Q: The target is a bacterial acyltransferase: MWRGLFINWLASSPLLVNPVRASLMRLYGIRTTTNGIRPGCYFAGRDVVIGADTFVNYRCFFDGSAPIRIGKKCGIGMEVLFCTSTHIMGSATERAGHVNPQPITVGDGCWIGARSVILPGVTIGDGCVIGAGAVVNKDCAPNGMYAGVPARRVKELPVED

The starting minibinder is: MSLQEQFQKFLSDPKMKKMFQKALESMDDGDDDDFYAFLEYAREQGLPDLAEFFEKSFEAVRR

Backbone model:
């Protein structure tokens, strides 16, 4: 608990260049070779993998109550929320029932738009574009553009070159 | 030595990194001794601005 509060506070400083911030996150336990982590990101858990050459823009939130895996060469827009926390739906007197965290997987080459929300248990296939502000509540098949609340496939993207 | 140069020296020193990681682990147990040992070592290695930055950040989180 304290280590997470401390390291996230320390790494958020605008005095740090991106490679130093990324190195501090690696010492915390984030598994990544990228140096492209912008200020203000919060890693609430340490079971996070970020692939090579992925860029994480300002103020993203990584819940981390279950594994988060992000592939290589992704662009993660500012203020993206990776939410792994959920509950089994309970009775009318307590709808947030037993905790049931679910992992998130993002494939290679994805462009995740600013302020999108990736919900627990979602797998986003390779080469997807997620529109800004989208709420992704279902798996995304590769090479598609998904947008809206809830996000739906709105366009096929080219697979080759 | 600038703060950025002090960070680079810290990140290049395997012993100092291990002391920092130990301090992080102990911090969750409510034991701050390893953190202050890390700060003392960093100062002895000529990194006083880095040590002050870490200490002030730690105090901000604890308060």
């Amino acid at each position: 608990m304290w280590r997470g509060l401390f390291i996230n506070w320390l790494a958020s400083s605008p005095l740090l260049v991106n490679p130093v911030r990324a190195s501090l996150m690696r010492l915390y336990g984030i598994r990544t070779t990228t140096n492209g982590i912008r200020p203000g990101c919060y890693f609430a858990g340490r079971d996070v993998v970020i692939g090579a050459d992925t860029f994480v823009n300002y103020r993203c939130f990584f819940d981390g109550s279950a594994p988060i895996r992000i592939g290589k060469k992704c662009g993660i827009g500012m203020e993206v929320l990776f939410c792994t926390s959920t509950h089994i739906m309970g009775s009318a007197t307590e709808r947030a029932g037993h905790v049931n965290p679910q992992p998130i997987t993002v494939g290679d080459g994805c462009w995740i738009g600013a302020r999108s929300v990736i919900l627990p248990g979602v797998t986003i296939g390779d080469g997807c574009v997620i529109g800004a502000g989208a709420v992704v509540n279902k798996d995304c098949a590769p090479n598609g553009m998904y947008a809206g609340v809830p996000a739906r496939r709105v366009k096929e993207l080219p697979v080759e070159d | 030595m600038s703060l950025q140069e002090q960070f680079q020296k810290f990140l290049s020193d395997p012993k100092m990194k291990k002391m920092f990681q130990k301090a992080l682990e102990s911090m969750d147990d409510g034991d701050d001794d390893d953190f202050y040992a890390f700060l003392e070592y960093a100062r002895e290695q000529g990194l006083p601005d880095l040590a002050e930055f870490f200490e002030k950040s730690f105090e901000a989180v604890r308060r």

A: All structures and outcomes here are computed predictions, untested by experiment.

Q: The first step is L24E+F53M. Binder L24 lies against the target's R3, F6 and I7, and F53 against its L10 and S13. What happens?

A: The pair is predicted to weaken binding greatly. E24 keeps only target R3, M53 meets L10 and L16, and binder D28 loses its salt bridge to R3. A charge probably suits the greasy F6/I7 patch poorly, though either swap could be responsible.

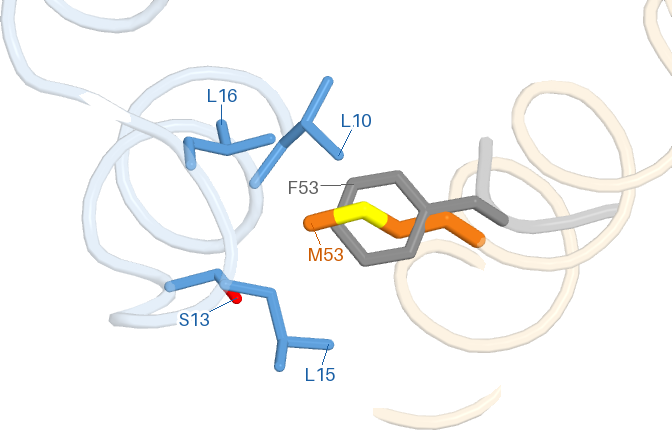
F53M (old side chain gray, new orange) with target L10, S13, L15 and L16 in blue. Only one of the repeated predictions is pictured each time, with dashes for its possible hydrogen bonds; the text follows the consensus of the predictions, so the two can differ.

Q: What about E25W+M27N? E25 grazes target R3, while M27 rests on target W2 and F6.

A: This design is predicted to bind much more weakly than the start. W25 reaches target R46, but N27 has no stable contact, and binder D28 loses its hydrogen bonds to the backbone of target M1, W2 and R3. The grip on that chain end seems to loosen.

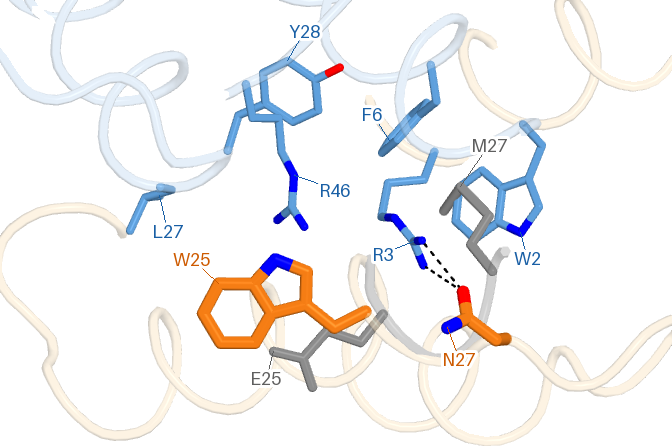
E25W+M27N with target W2, R3, F6 and R46.

Q: And F7L+V61W? F7 touches target L16 and V20, and V61 touches target W2, L5, F6 and W9.

A: Predicted binding diminishes. L7 retains only V20. W61 keeps valine's partners, but binder M27 lets go of W2 and A60 of W9. Leucine may be too short, or tryptophan may crowd its neighbors.

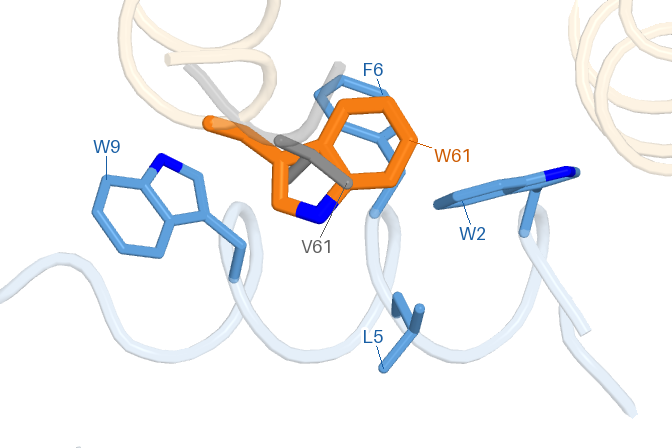
V61W with target W2, L5, F6 and W9.

Q: In the binder's first helix, F10 leans on target L27. What does F10Y do?

A: It is predicted to weaken binding sharply. The binder cannot be placed reliably on the target, so contacts offer no explanation for the added hydroxyl's effect.

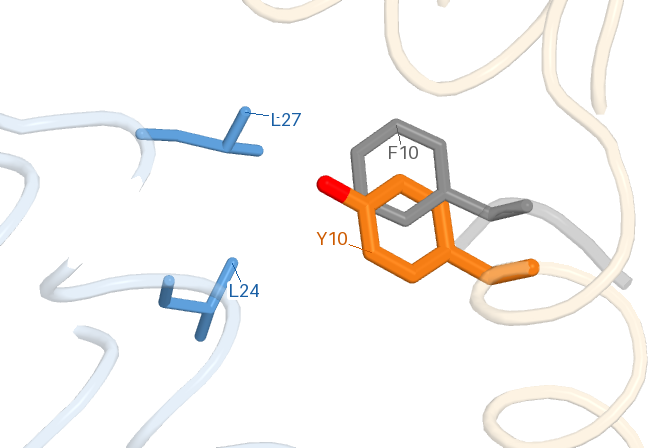
F10Y with target L24 and L27.

Q: How does L11N+E25K fare? L11 sits against target V20 and S23, and E25 skims target R3.

A: Weaker binding is predicted, so the start remains the running best. N11 keeps V20 and hydrogen-bonds to S23, while K25 lies along R3. Perhaps that bond fails to repay the loss of leucine's nonpolar surface, or lysine is repelled by arginine.

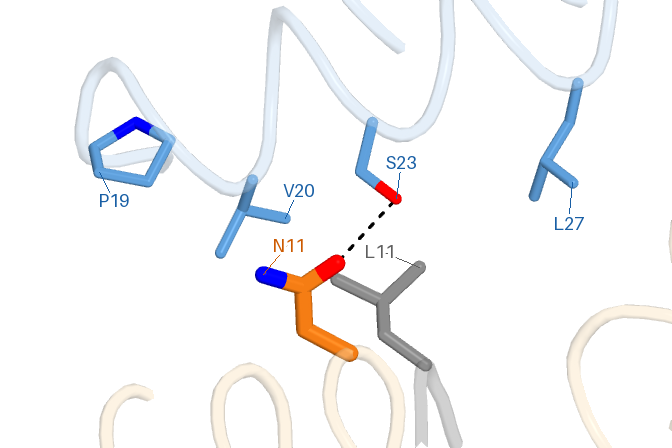
L11N with target P19, V20, S23 and L27.

Q: Next is Q4N+R62M, near the binder's two ends. Q4 hardly reaches target V17, and R62 lies against target W2.

A: Together they are predicted to strengthen binding, and this becomes the running best. N4 hydrogen-bonds to the backbone of target L15 and V17 and nestles against L16 and V17. M62 keeps W2, and binder F7 gains target L24. The shorter amide seems to fit this loop, though methionine may also help.

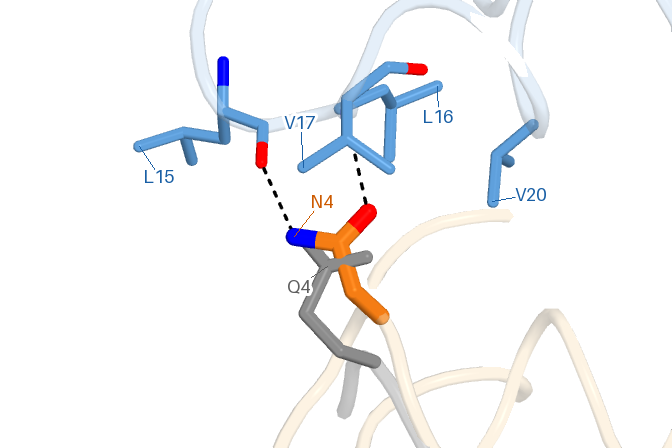
Q4N with target L15, L16, V17 and V20.

Q: On that design, what does F58Y do? The old ring contacts target F6.

A: Predicted binding is about the same, and the swap is not kept. Y58 still meets F6, suggesting either ring serves.

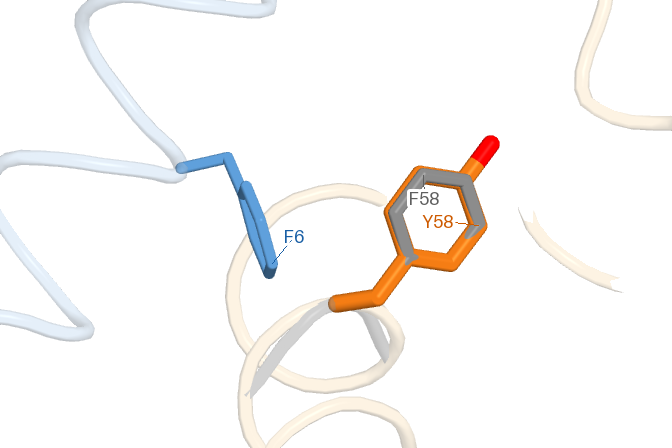
F58Y with target F6.

Q: And M27L+F53W? M27 touches target W2 and F6, while F53 touches target L10, S13 and L16.

A: They are predicted to diminish binding greatly. L27 of the binder only brushes W2 and F6, whereas W53 keeps the same partners. Looser contact at 27 or excess bulk at 53 could explain it.

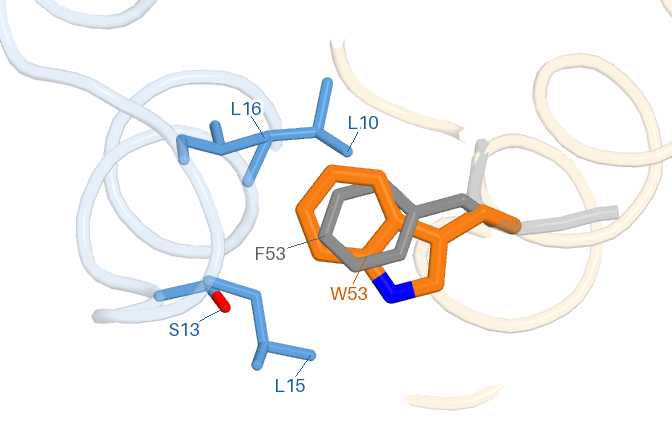
F53W with target L10, S13, L15 and L16.

Q: In the binder's fourth helix, F54 rests on target L10. What about F54I?

A: It is predicted to boost binding and joins Q4N+R62M in the running best. I54 touches both target F6 and L10, and binder S57 gains L10, although binder F10 leaves target L27. The smaller, branched side chain may let the helices settle closer.

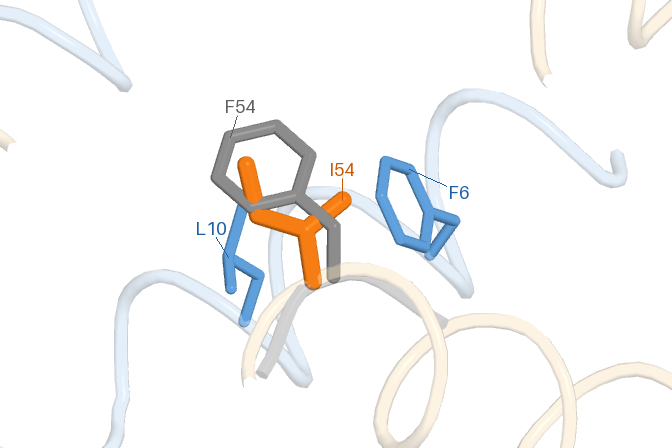
F54I with target F6 and L10.

Q: What follows from N4E+S57Y? N4 bonds to the backbone of target L15 and V17, and S57 meets target F6 and L10.

A: That design is predicted to bind more weakly. Y57 adds target W9, and binder E25 forms salt bridges with target R3 and R46, but E4 loses the backbone bonds and touches only V17. Glutamate's side chain cannot donate hydrogen bonds, a loss that may outweigh the gains.

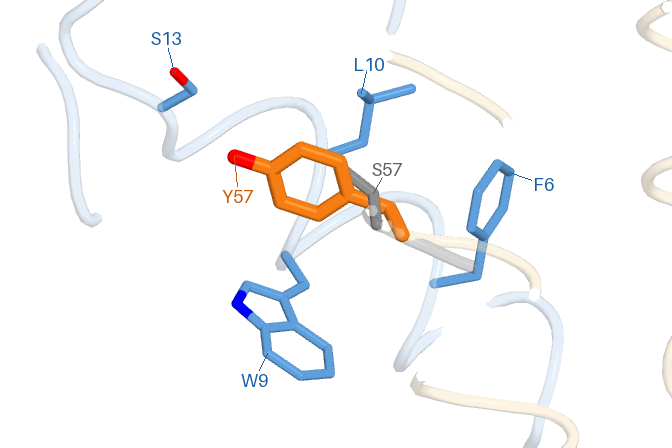
S57Y with target F6, W9, L10 and S13.

Q: And N4W alone, replacing the asparagine held against target L15, L16 and V17?

A: Much weaker binding is predicted. W4 touches only V17 and makes neither backbone bond, which suggests this loop favors a small polar partner.

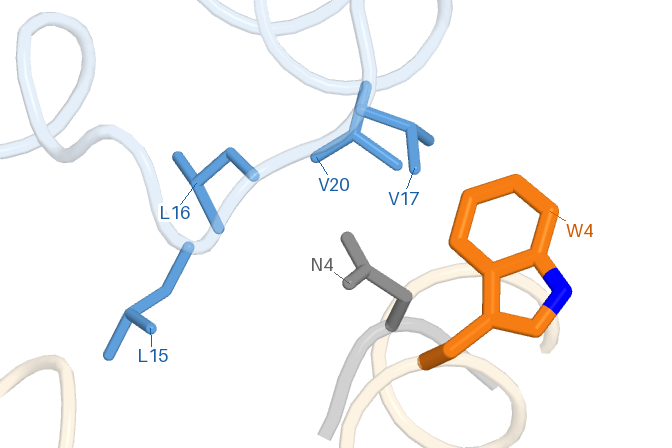
N4W with target L15, L16, V17 and V20.

Q: L11I changes the leucine beside target V20 and S23. How does it compare?

A: Predicted binding holds level, so leucine stays. I11 keeps both partners, though binder Q21 loses its hydrogen bond to the backbone of target L27. A similar nonpolar side chain apparently suffices.

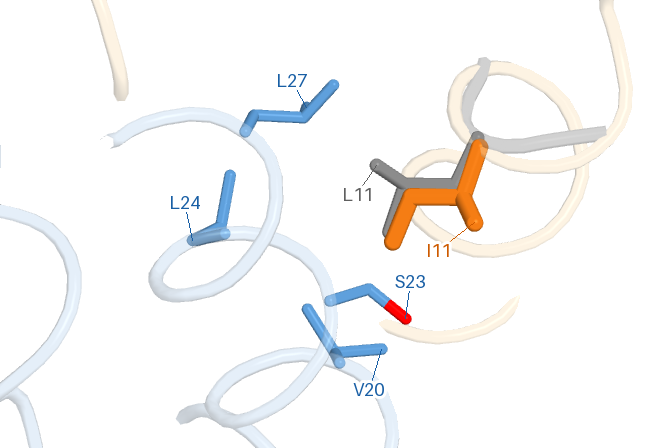
L11I with target V20, S23, L24 and L27.

Q: What about L3F+E25P? L3 just brushes target L16, as E25 does target R3.

A: The pair is predicted to weaken binding severely. F3 gains target L15 and L16, and P25 stays marginal, but binder F7, Q21 and M27 lose target L24, L27 and W2, respectively. Proline may distort the second helix, or the new ring may shift the binder.

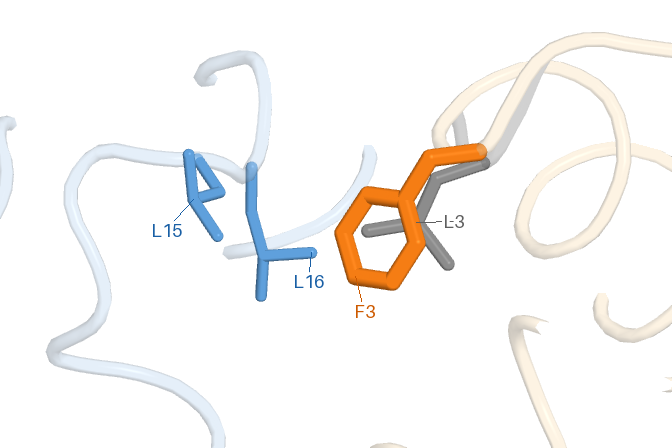
L3F with target L15 and L16.

Q: M27 lies against target W2 and F6. What does M27I do?

A: It leaves predicted binding essentially unchanged and is not adopted. I27 holds both aromatic rings, so its shape seems to fit about as well as methionine's.

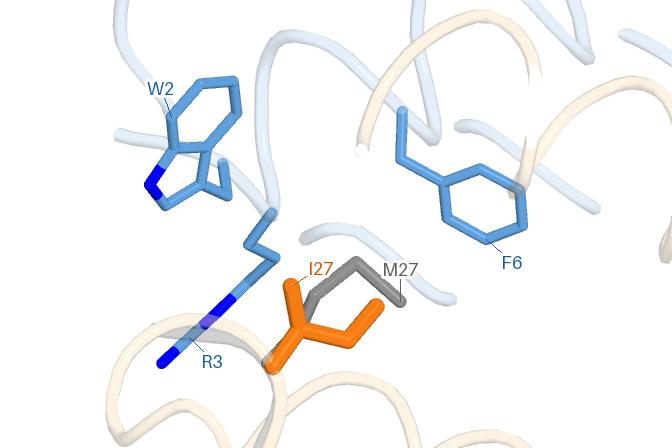
M27I with target W2, R3 and F6.

Q: And M62I, where methionine touches target W2?

A: No real change in binding is predicted, and methionine stays. I62 also touches W2, which appears to accept either nonpolar shape.

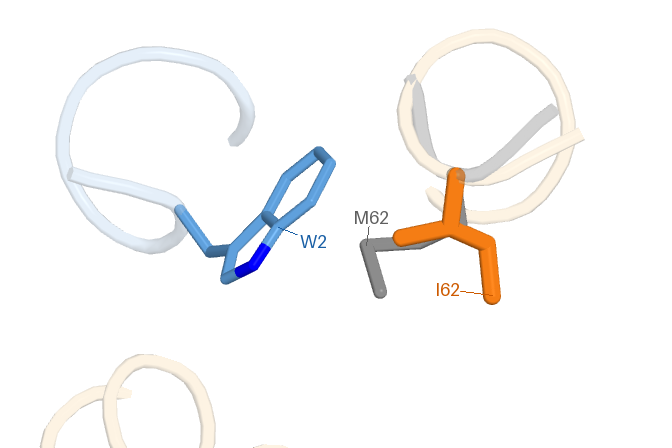
M62I with target W2.

Q: How about Q8F+E25K? Q8 grazes target V17 and V20, and E25 grazes target R3.

A: This is predicted to bind about as tightly as the running best, which stands. F8 covers target V17, P19 and V20, while K25 remains peripheral. The contacts do not explain why the extra coverage brings no gain.

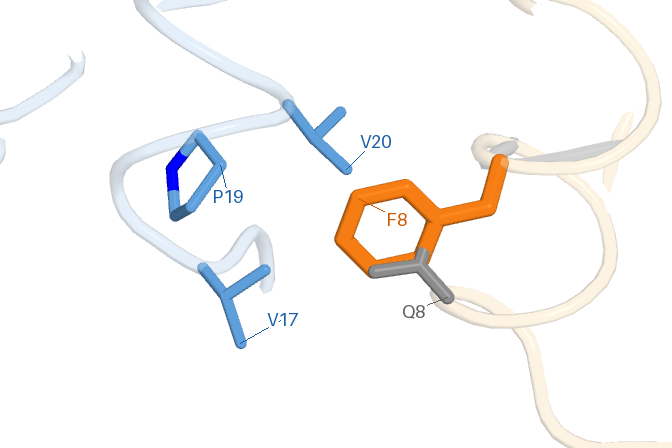
Q8F with target V17, P19 and V20.

Q: What if two earlier swaps are combined as M27I+F58Y? M27 meets target W2 and F6, and F58 shares F6.

A: Predicted binding again stays level, and neither is kept. Both new residues retain those partners, though binder D28 no longer rests against target R3. The swaps seem tolerated together, as they are separately.

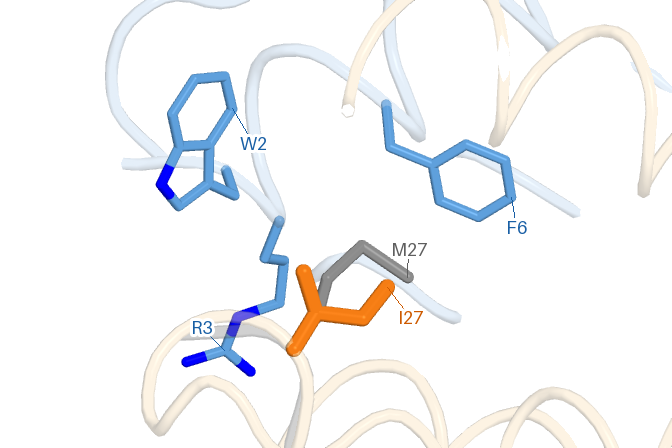
M27I with target W2, R3 and F6.

Q: K18E reverses a charge in the binder's second helix, where K18 has no lasting target contact. What happens?

A: Binding is predicted to stay much the same, so lysine remains. E18 makes no lasting contact either, probably lying too far away to matter.

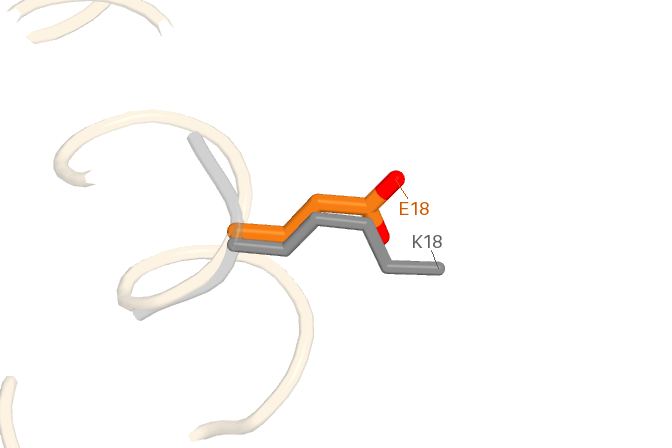
K18E, with no target residue near enough to draw.

Q: Which design is best overall?

A: The one carrying Q4N+F54I+R62M. It has a confidently modelled interface and is predicted to bind much more tightly than the start: MSLNEQFQKFLSDPKMKKMFQKALESMDDGDDDDFYAFLEYAREQGLPDLAEFIEKSFEAVMR

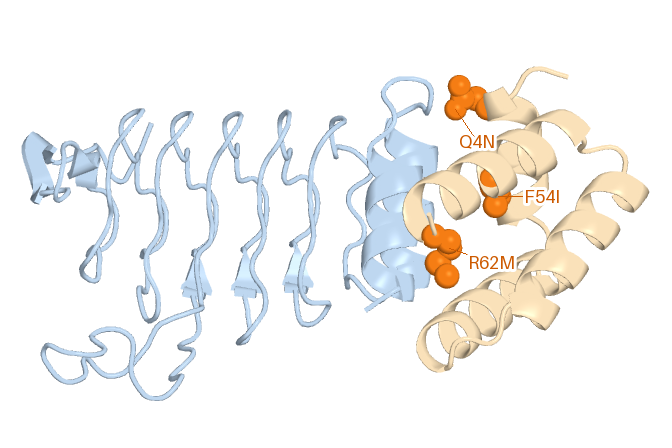
The final complex, target pale blue and binder pale orange, with Q4N+F54I+R62M as orange spheres.

Q: What does this target want from a binder?

A: The predictions favor nonpolar cover for the target's helices. Binder F20, L24, M27, F35, I54, F58 and V61 surround target F6. Binder M27 and M62 meet W2, F53 and I54 meet L10, and F7 and L11 meet V20. Isoleucine is favored over phenylalanine at 54 and tolerated at 11, 27 and 62, as is tyrosine at 58.

They also favor polar anchors on exposed target backbone: a small amide at binder position 4 for the L15 to V17 loop, and D28 for the target's first residues, with a salt bridge to R3.

They disfavor tryptophan at 4 and tyrosine at 10. Less certainly, since these swaps come in pairs, they argue against glutamate at 4, polar residues at 11, 24 or 27, proline at 25, and tryptophan at 53 or 61. Extra contacts alone do not ensure tighter predicted binding.